Q: A phenylalanine in a loop of the target, with three binder side chains gathered around it, marks this site on a DUF192 domain-containing protein from a Rhodospirillaceae bacterium. The design is a minibinder of 71 residues.

Target sequence: MKKRLLFFSLIYLMFHQCSYAADFNISKISILRDGFPRHEFVVELATTEQERSLGLMFRKKLPQNRGMLFIYKSERVVRMWMKNTFIPLDMLFLDKNGFITHLVKETRPLSLEIISSMGNVLGVLELLGGTSEKLGIRIGDRVEHVAFGS

Starting binder: MSEERRRLLAELAAIFRKVRSEGGRPLTEAELERVQELLAELDDTARSAADRAEIDREYDETVERLFRPDR

Co-folded model of the target and the binder:
């Protein structure tokens, strides 16, 4: 009886520790051109309204191999901004199949200007500003992730 | 964590907490200047690359705790 109760308590604590330590979920993505993988990133996922609203606000650094992938429940016109965002970003707007349909490079930190997806998108990939130019990422490239594709 | 880093992180947290409590408004010019000063002082406490990484982690945790729905 006591050993079984202690065992359940330990498992309970382990689950609460993992849950307590969880922040944004993390995922690998690839950017493909003509079906061939060209670049890989490790991204944080913003899938809830709270996560998307916070985004990369207040972050002081973003490594070039990292980013944030915003995922919406359905395609819509998405509006982004740089409010309280210290890091310049490249914003890659992704249709339901993960294709980049609009790309805004080198966003201005702290700007309150609205940056529109310019059409229906399912997600937005944010990378460190300058990454798209450095790596040759362009409209028509495809982000591979389980959130995209039917 | 040193007492100096704790004080710097606490002041940063206080600024961000106020912004959150006021509807997530943009930082004022004075707040931004103070944040930039505090970040510079925080970075100046680093004595090694490992120390720098720990400071960055502590900073990110501080920000994340302020903006979690169930903190």
């Amino acid at each position: 009886m006591k050993k079984r109760l202690l065992f359940f308590s330990l498992i309970y604590l382990m689950f609460h520790q993992c849950s307590y330590a969880a922040d944004f979920n993390i995922s690998k993505i690839s950017i493909l051109r003509d079906g061939f993988p060209r670049h890989e990133f490790v991204v944080e996922l913003a899938t809830t309204e709270q996560e998307r609203s916070l985004g990369l606000m207040f972050r002081k650094k973003l490594p070039q191999n990292r980013g944030m992938l915003f995922i919406y429940k359905s395609e819509r016109v998405v509006r982004m901004w740089m409010k309280n965002t210290f890091i310049p970003l490249d914003m890659l707007f992704l249709d339901k199949n993960g294709f980049i349909t609009h790309l805004v490079k080198e966003t201005r930190p702290l700007s309150l200007e609205i940056i529109s997806s310019m059409g229906n998108v399912l997600g937005v990939l944010e990378l460190l500003g300058g990454t798209s130019e450095k790596l040759g990422i362009r409209i028509g490239d495809r982000v591979e992730h389980v959130a995209f594709g039917s | 964590m040193s007492e100096e880093r704790r004080r710097l992180l606490a002041e940063l947290a206080a600024i961000f907490r106020k912004v959150r409590s006021e509807g997530g408004r943009p930082l004022t010019e004075a707040e931004l200047e103070r944040v930039q000063e505090l970040l510079a002082e925080l970075d100046d406490t680093a004595r090694s690359a490992a120390d720098r990484a720990e400071i960055d982690r502590e900073y990110d945790e501080t920000v994340e705790r302020l903006f979690r729905p169930d903190r």

How do the two fit together?

A: The structures and outcomes here are all computed, with no affinity measurements behind them. That phenylalanine is the target's F58, met by F16 from the binder's first helix and by Y59 and V63 from its third. The binder's loop from G24 to L27 makes backbone hydrogen bonds to target K83 and N84, while binder L27 and V35 rest against a second target phenylalanine, F86. Binder D43 and D56 form salt bridges with the basic patch at target K60 and K61.

Q: Binder R52, in the third helix, only grazes target K61. What does R52E do?

A: It brings a large predicted gain and becomes part of the parent sequence, the best design so far, on which the next variant is built. E52 has no steady target contact, although binder R68 gains a hydrogen bond to the backbone of target D23. Replacing a positive charge with a negative one near the target's lysines probably improves the electrostatic match.

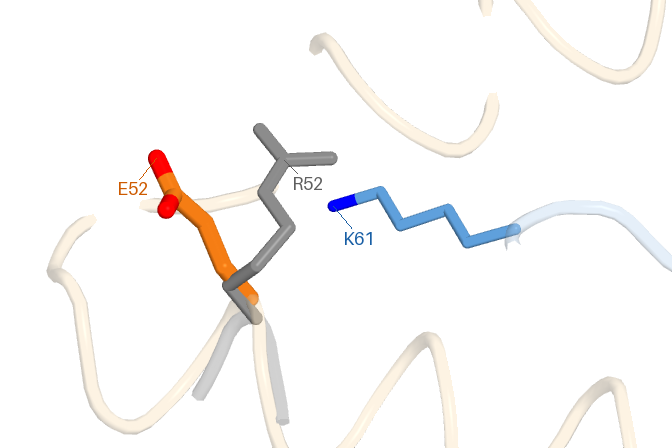
R52E near target K61, with the old side chain gray, the new one orange and target residues blue. The close-ups each come from a single predicted structure, whose polar contacts are dashed; the text counts only contacts that most of the models share.

Q: In the same helix, Y59 hydrogen bonds to the backbone of target F58 and lies against target K60. How does Y59D fare?

A: It comes out far behind in the prediction, with no reliable placement on the target. Aspartate might seem suited to a nearby lysine, but it is probably too short to replace either the ring's packing or the hydroxyl's hydrogen bond.

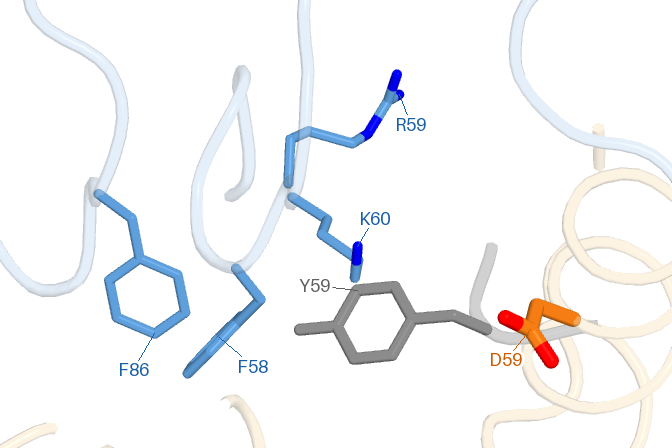
Y59D overlaid on the parent's pose, with target F58, R59, K60 and F86.

Q: Binder F16 touches both target phenylalanines, F58 and F86. What about F16R?

A: This edit is predicted to impair binding severely, and no dependable complex emerges. The likely cost is putting a charged group where a nonpolar ring fits against two others.

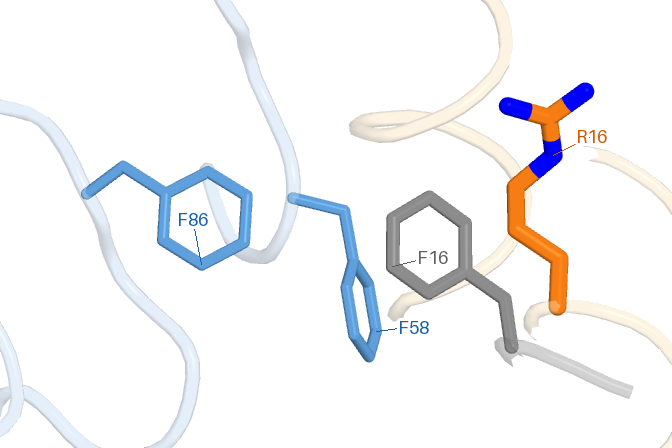
F16R superimposed on the parent's pose, beside target F58 and F86.

Q: L32, in the binder's second helix, rests on target L110. What follows from L32A?

A: The variant comes out ahead in the prediction and becomes the parent sequence. A32 hardly reaches L110, binder L39 now contacts target F86, and binder R68 loses its hydrogen bond to target D23. A smaller side chain may let the helix settle more favorably against F86.

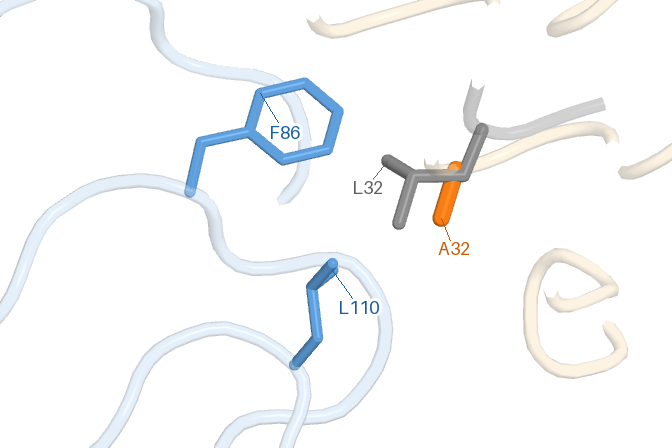
L32A with target F86 and L110.

Q: One turn along that helix, Q36 just brushes target F86. What happens with Q36F?

A: It gives a large predicted loss, and the binder's position becomes uncertain. An aromatic ring beside F86 looks chemically reasonable, and the contacts do not explain why it fares poorly in this sequence.

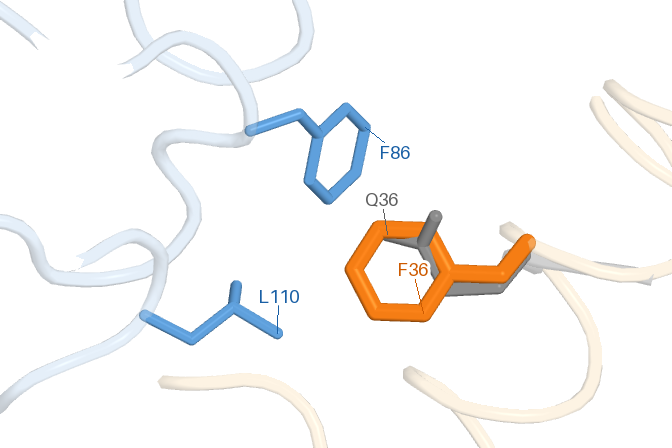
Q36F placed on the parent's pose, near target F86 and L110.

Q: The binder's loop residue P26 sits against target K83 and L112, while its terminal R71 has no steady partner. How about P26S+Y59E+R71L, which also replaces the tyrosine beside target F58 and K60?

A: The combination falls far behind in the prediction, without a trustworthy pose. Y59E is a plausible cause given the aspartate result, though losing proline could also loosen the loop. The edits cannot be judged separately here.

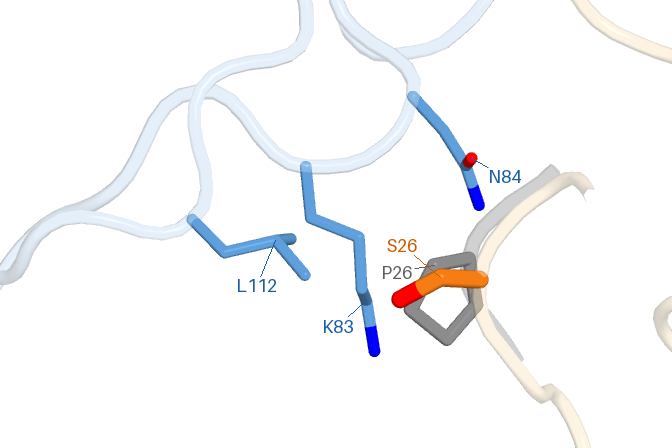
P26S laid onto the parent's pose, with target K83, N84 and L112.

Q: Y59F keeps the ring that meets target K60 and removes only the hydroxyl that bonds to target F58. What is the outcome?

A: The predicted loss is large. F59 still leans on K60, but the hydrogen bond to the F58 backbone is gone. Since the packing survives, this suggests that the hydroxyl itself matters, held at the right distance by the ring.

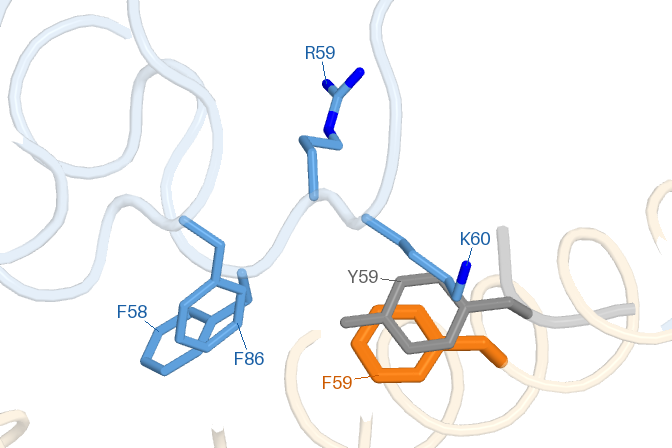
Y59F among target F58, R59, K60 and F86.

Q: Binder L27 makes a backbone hydrogen bond to target N84 and nestles against N84 and F86. What does L27D do?

A: It is predicted to impair binding greatly, leaving no convincing bound arrangement. Aspartate has the same backbone groups, so the problem is probably its side chain, which brings a charge to the nonpolar face of F86.

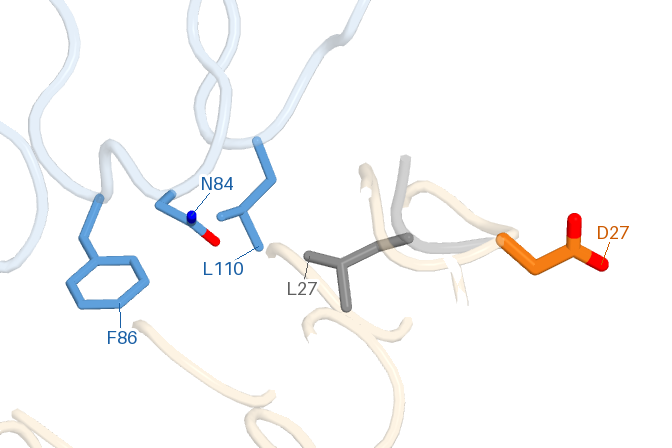
L27D beside target N84, F86 and L110.

Q: Binder K18 and E58 have no steady target contacts, and A32 lightly touches target L110. What comes of K18R+A32L+E58F?

A: This variant ends up far behind in the prediction. The binder shifts, L32 regains its contact with L110, and binder L39 leaves target F86, while R18 and F58 on the binder find no steady partner. That fits the earlier preference for alanine at position 32, but the other edits may contribute.

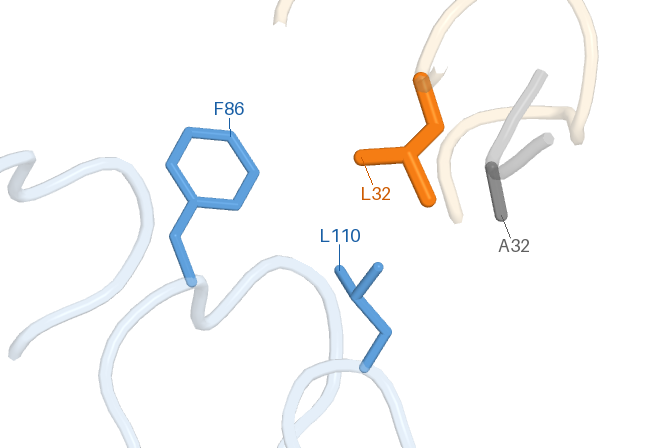
A32L next to target F86 and L110.

Q: Consider L27H+V35Y+R68E. Binder L27 meets target N84 and F86, V35 also meets that F86, and R68 skims target A22.

A: Together they produce a large predicted loss, with no reliable pose. Histidine adds polarity and tyrosine adds bulk around F86, while glutamate could repel target D23. Any of these might be responsible.

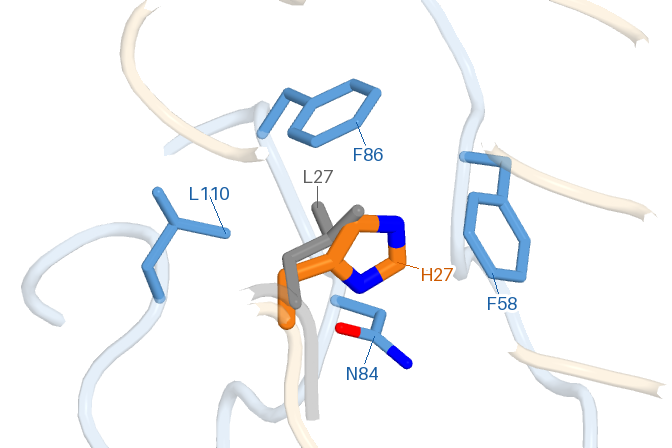
L27H overlaid on the parent's pose, with target F58, N84, F86 and L110.

Q: Binder D56, in the third helix, forms salt bridges with target K60 and K61. What about P26D+D56V+R68F, which also changes the proline against target K83 and L112 and the arginine near target A22?

A: Binding is predicted to suffer badly, and the complex is poorly defined. Valine cannot make those salt bridges, and aspartate lacks proline's rigid, nonpolar ring. Both are reasonable suspects, but no edit is isolated.

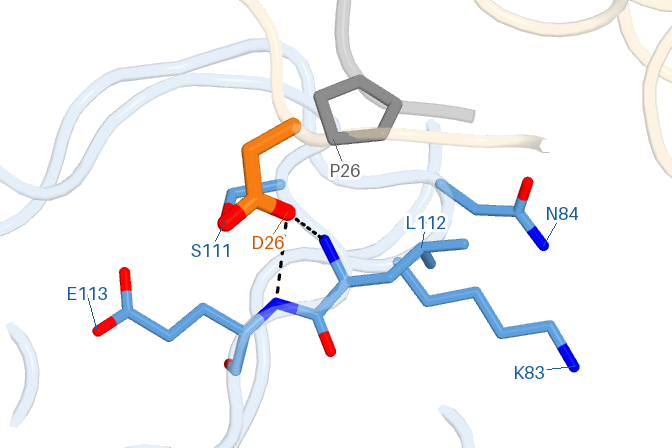
P26D with target K83, N84 and S111 to E113.

Q: And D56W alone, replacing that partner of target K60 and K61 with a large aromatic residue?

A: It comes out far behind in the prediction. The binder moves, and W56 lies against target F8 and I11. Binder D43 loses its salt bridge to target K60, and binder F67 leaves target L54. The new hydrophobic contacts apparently cannot repay what is lost at the original site.

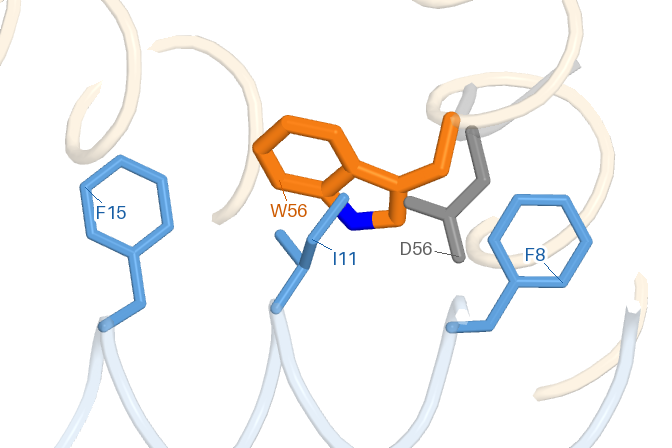
D56W near target F8, I11 and F15, with the old binder laid onto the new pose.

Q: G24, in the binder's loop, hydrogen bonds through its backbone to target K83. How does G24W do?

A: The result is a large predicted loss, with no credible placement. Tryptophan may be too bulky for the loop to keep its alignment with the target.

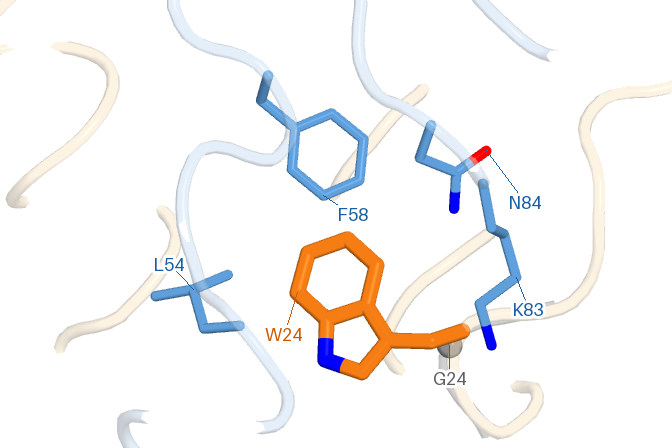
G24W set on the parent's pose, among target L54, F58, K83 and N84.

Q: Binder F67 covers target L54 and F58, P69 touches target Q50, and Y59 still engages target F58 and K60. What does Y59E+F67M+P69T give?

A: It is predicted to impair binding sharply, and the pose is uncertain. Every variant so far that replaces Y59 has fallen far behind, so this says little about methionine or threonine at the other positions.

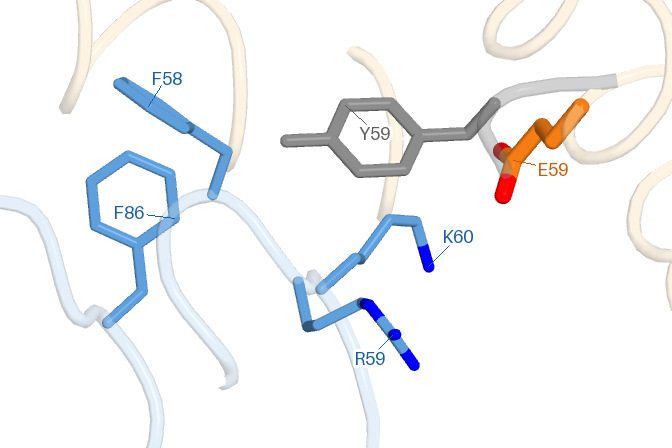
Y59E superimposed on the parent's pose, with target F58, R59, K60 and F86.

Q: What about G24V+Q36F+E64A? On the binder, G24 bonds to target K83, Q36 grazes target F86, and E64 sits close to the like charge of target D23.

A: This variant is predicted to improve binding, and all three edits enter the parent sequence. V24 keeps the backbone bond and adds contact with target F58, while F36 lies against target F86 and L110. A64 only brushes target A22 and D23, and binder R68 gains a salt bridge to D23.

Added nonpolar contact and relief of charge repulsion could both help, but no single edit earns the credit. Q36F alone gives a large predicted loss, so its effect may depend on the edits that accompany it.

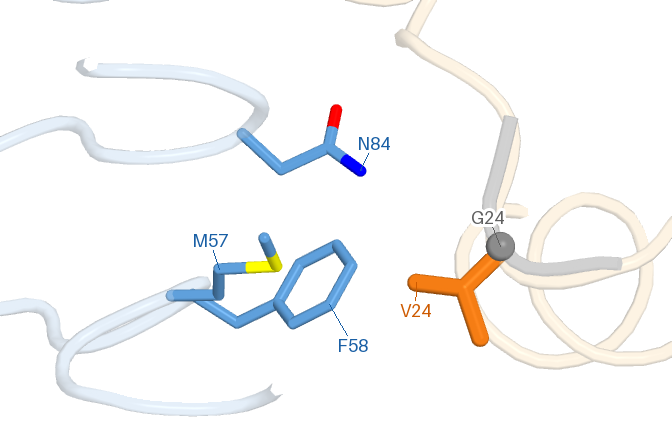
G24V with target M57, F58 and N84.

Q: F67, late in the binder's third helix, rests on target L54 and F58. What is the effect of F67R?

A: It comes out behind in the prediction. R67 touches target F24 and hydrogen bonds to the backbone of target G55 and M57, but it also approaches the positive charge of target R59. Binder V24 loses contact with F58. Repulsion and lost packing probably outweigh the new hydrogen bonds.

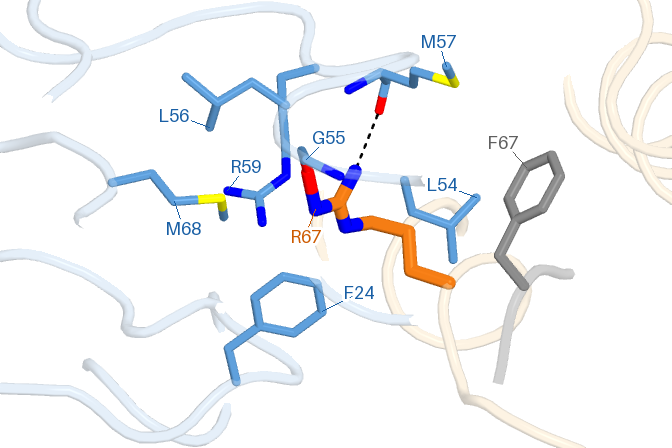
F67R among target residues including F24, L54, G55, M57 and R59.

Q: Binder R25 makes a backbone hydrogen bond to target N84. How does R25H turn out?

A: It brings a large predicted loss, and no pose can be trusted. Histidine could make the same backbone bond, so the contacts leave this result unexplained.

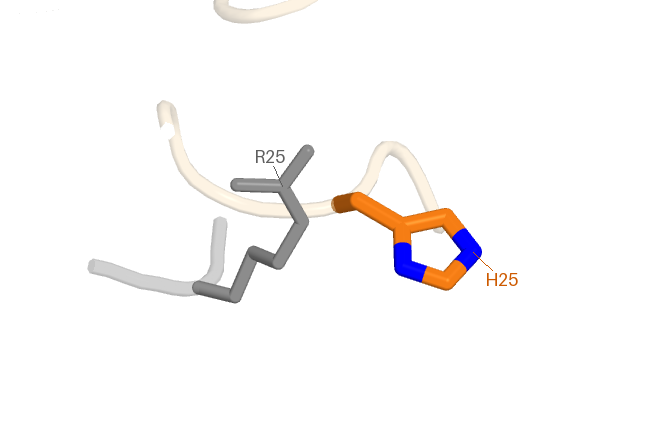
R25H laid onto the parent's pose, with no target residue close enough to draw.

Q: Binder F16 contacts target F58 and F86, L39 contacts target K60 and F86, and R68 pairs with target D23. What happens with F16I+L39F+R68K?

A: The set is predicted to impair binding. I16 reaches F58 but not F86, F39 keeps both of leucine's partners, and K68 has no steady contact. Binder E61 gains a contact with target Y20. The lost F86 packing and D23 salt bridge are plausible causes, though their shares are unknown.

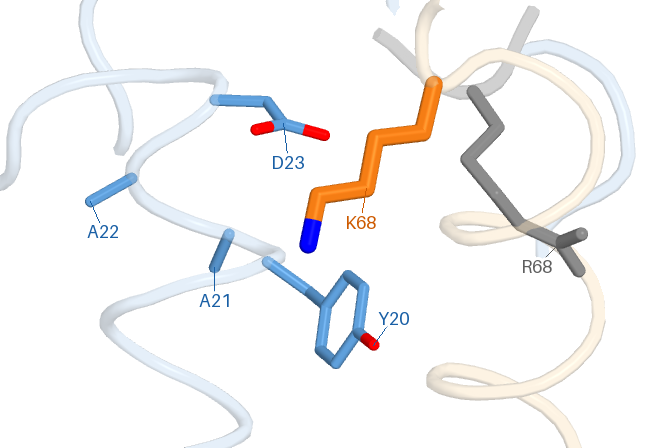
R68K near target Y20, A21, A22 and D23.

Q: Which design stands best overall?

A: The one carrying G24V+L32A+Q36F+R52E+E64A, which comes out far ahead of the starting binder in the prediction and has a confidently modelled interface.

Final binder: MSEERRRLLAELAAIFRKVRSEGVRPLTEAEAERVFELLAELDDTARSAADEAEIDREYDETVARLFRPDR

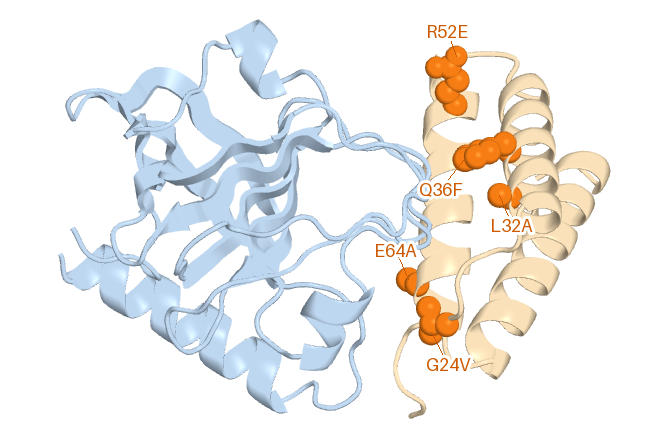
The final complex, with the target pale blue, the binder pale orange and side chains that differ from the start as orange spheres.

Q: What does this target want from a binder?

A: The predictions favor nonpolar cover for its two loop phenylalanines. Binder F16, V24, V63 and F67 surround target F58, while binder F16, L27, V35, F36 and L39 surround target F86. They favor tyrosine at binder position 59, whose hydroxyl reaches the target backbone, and a loop that retains R25 and P26 and its backbone bonds to target K83 and N84.

Around that core, they favor matching charges: binder D43, D56 and E52 toward target K60 and K61, and binder R68 toward target D23. Alanine is preferred to leucine at binder position 32, while V24, F36 and the neutral A64 are supported only as a group.

On the binder, the predictions argue against the charged replacements tried at positions 16, 27 and 67, tryptophan at 24 or 56, histidine at 25, and even the removal of one hydroxyl from Y59.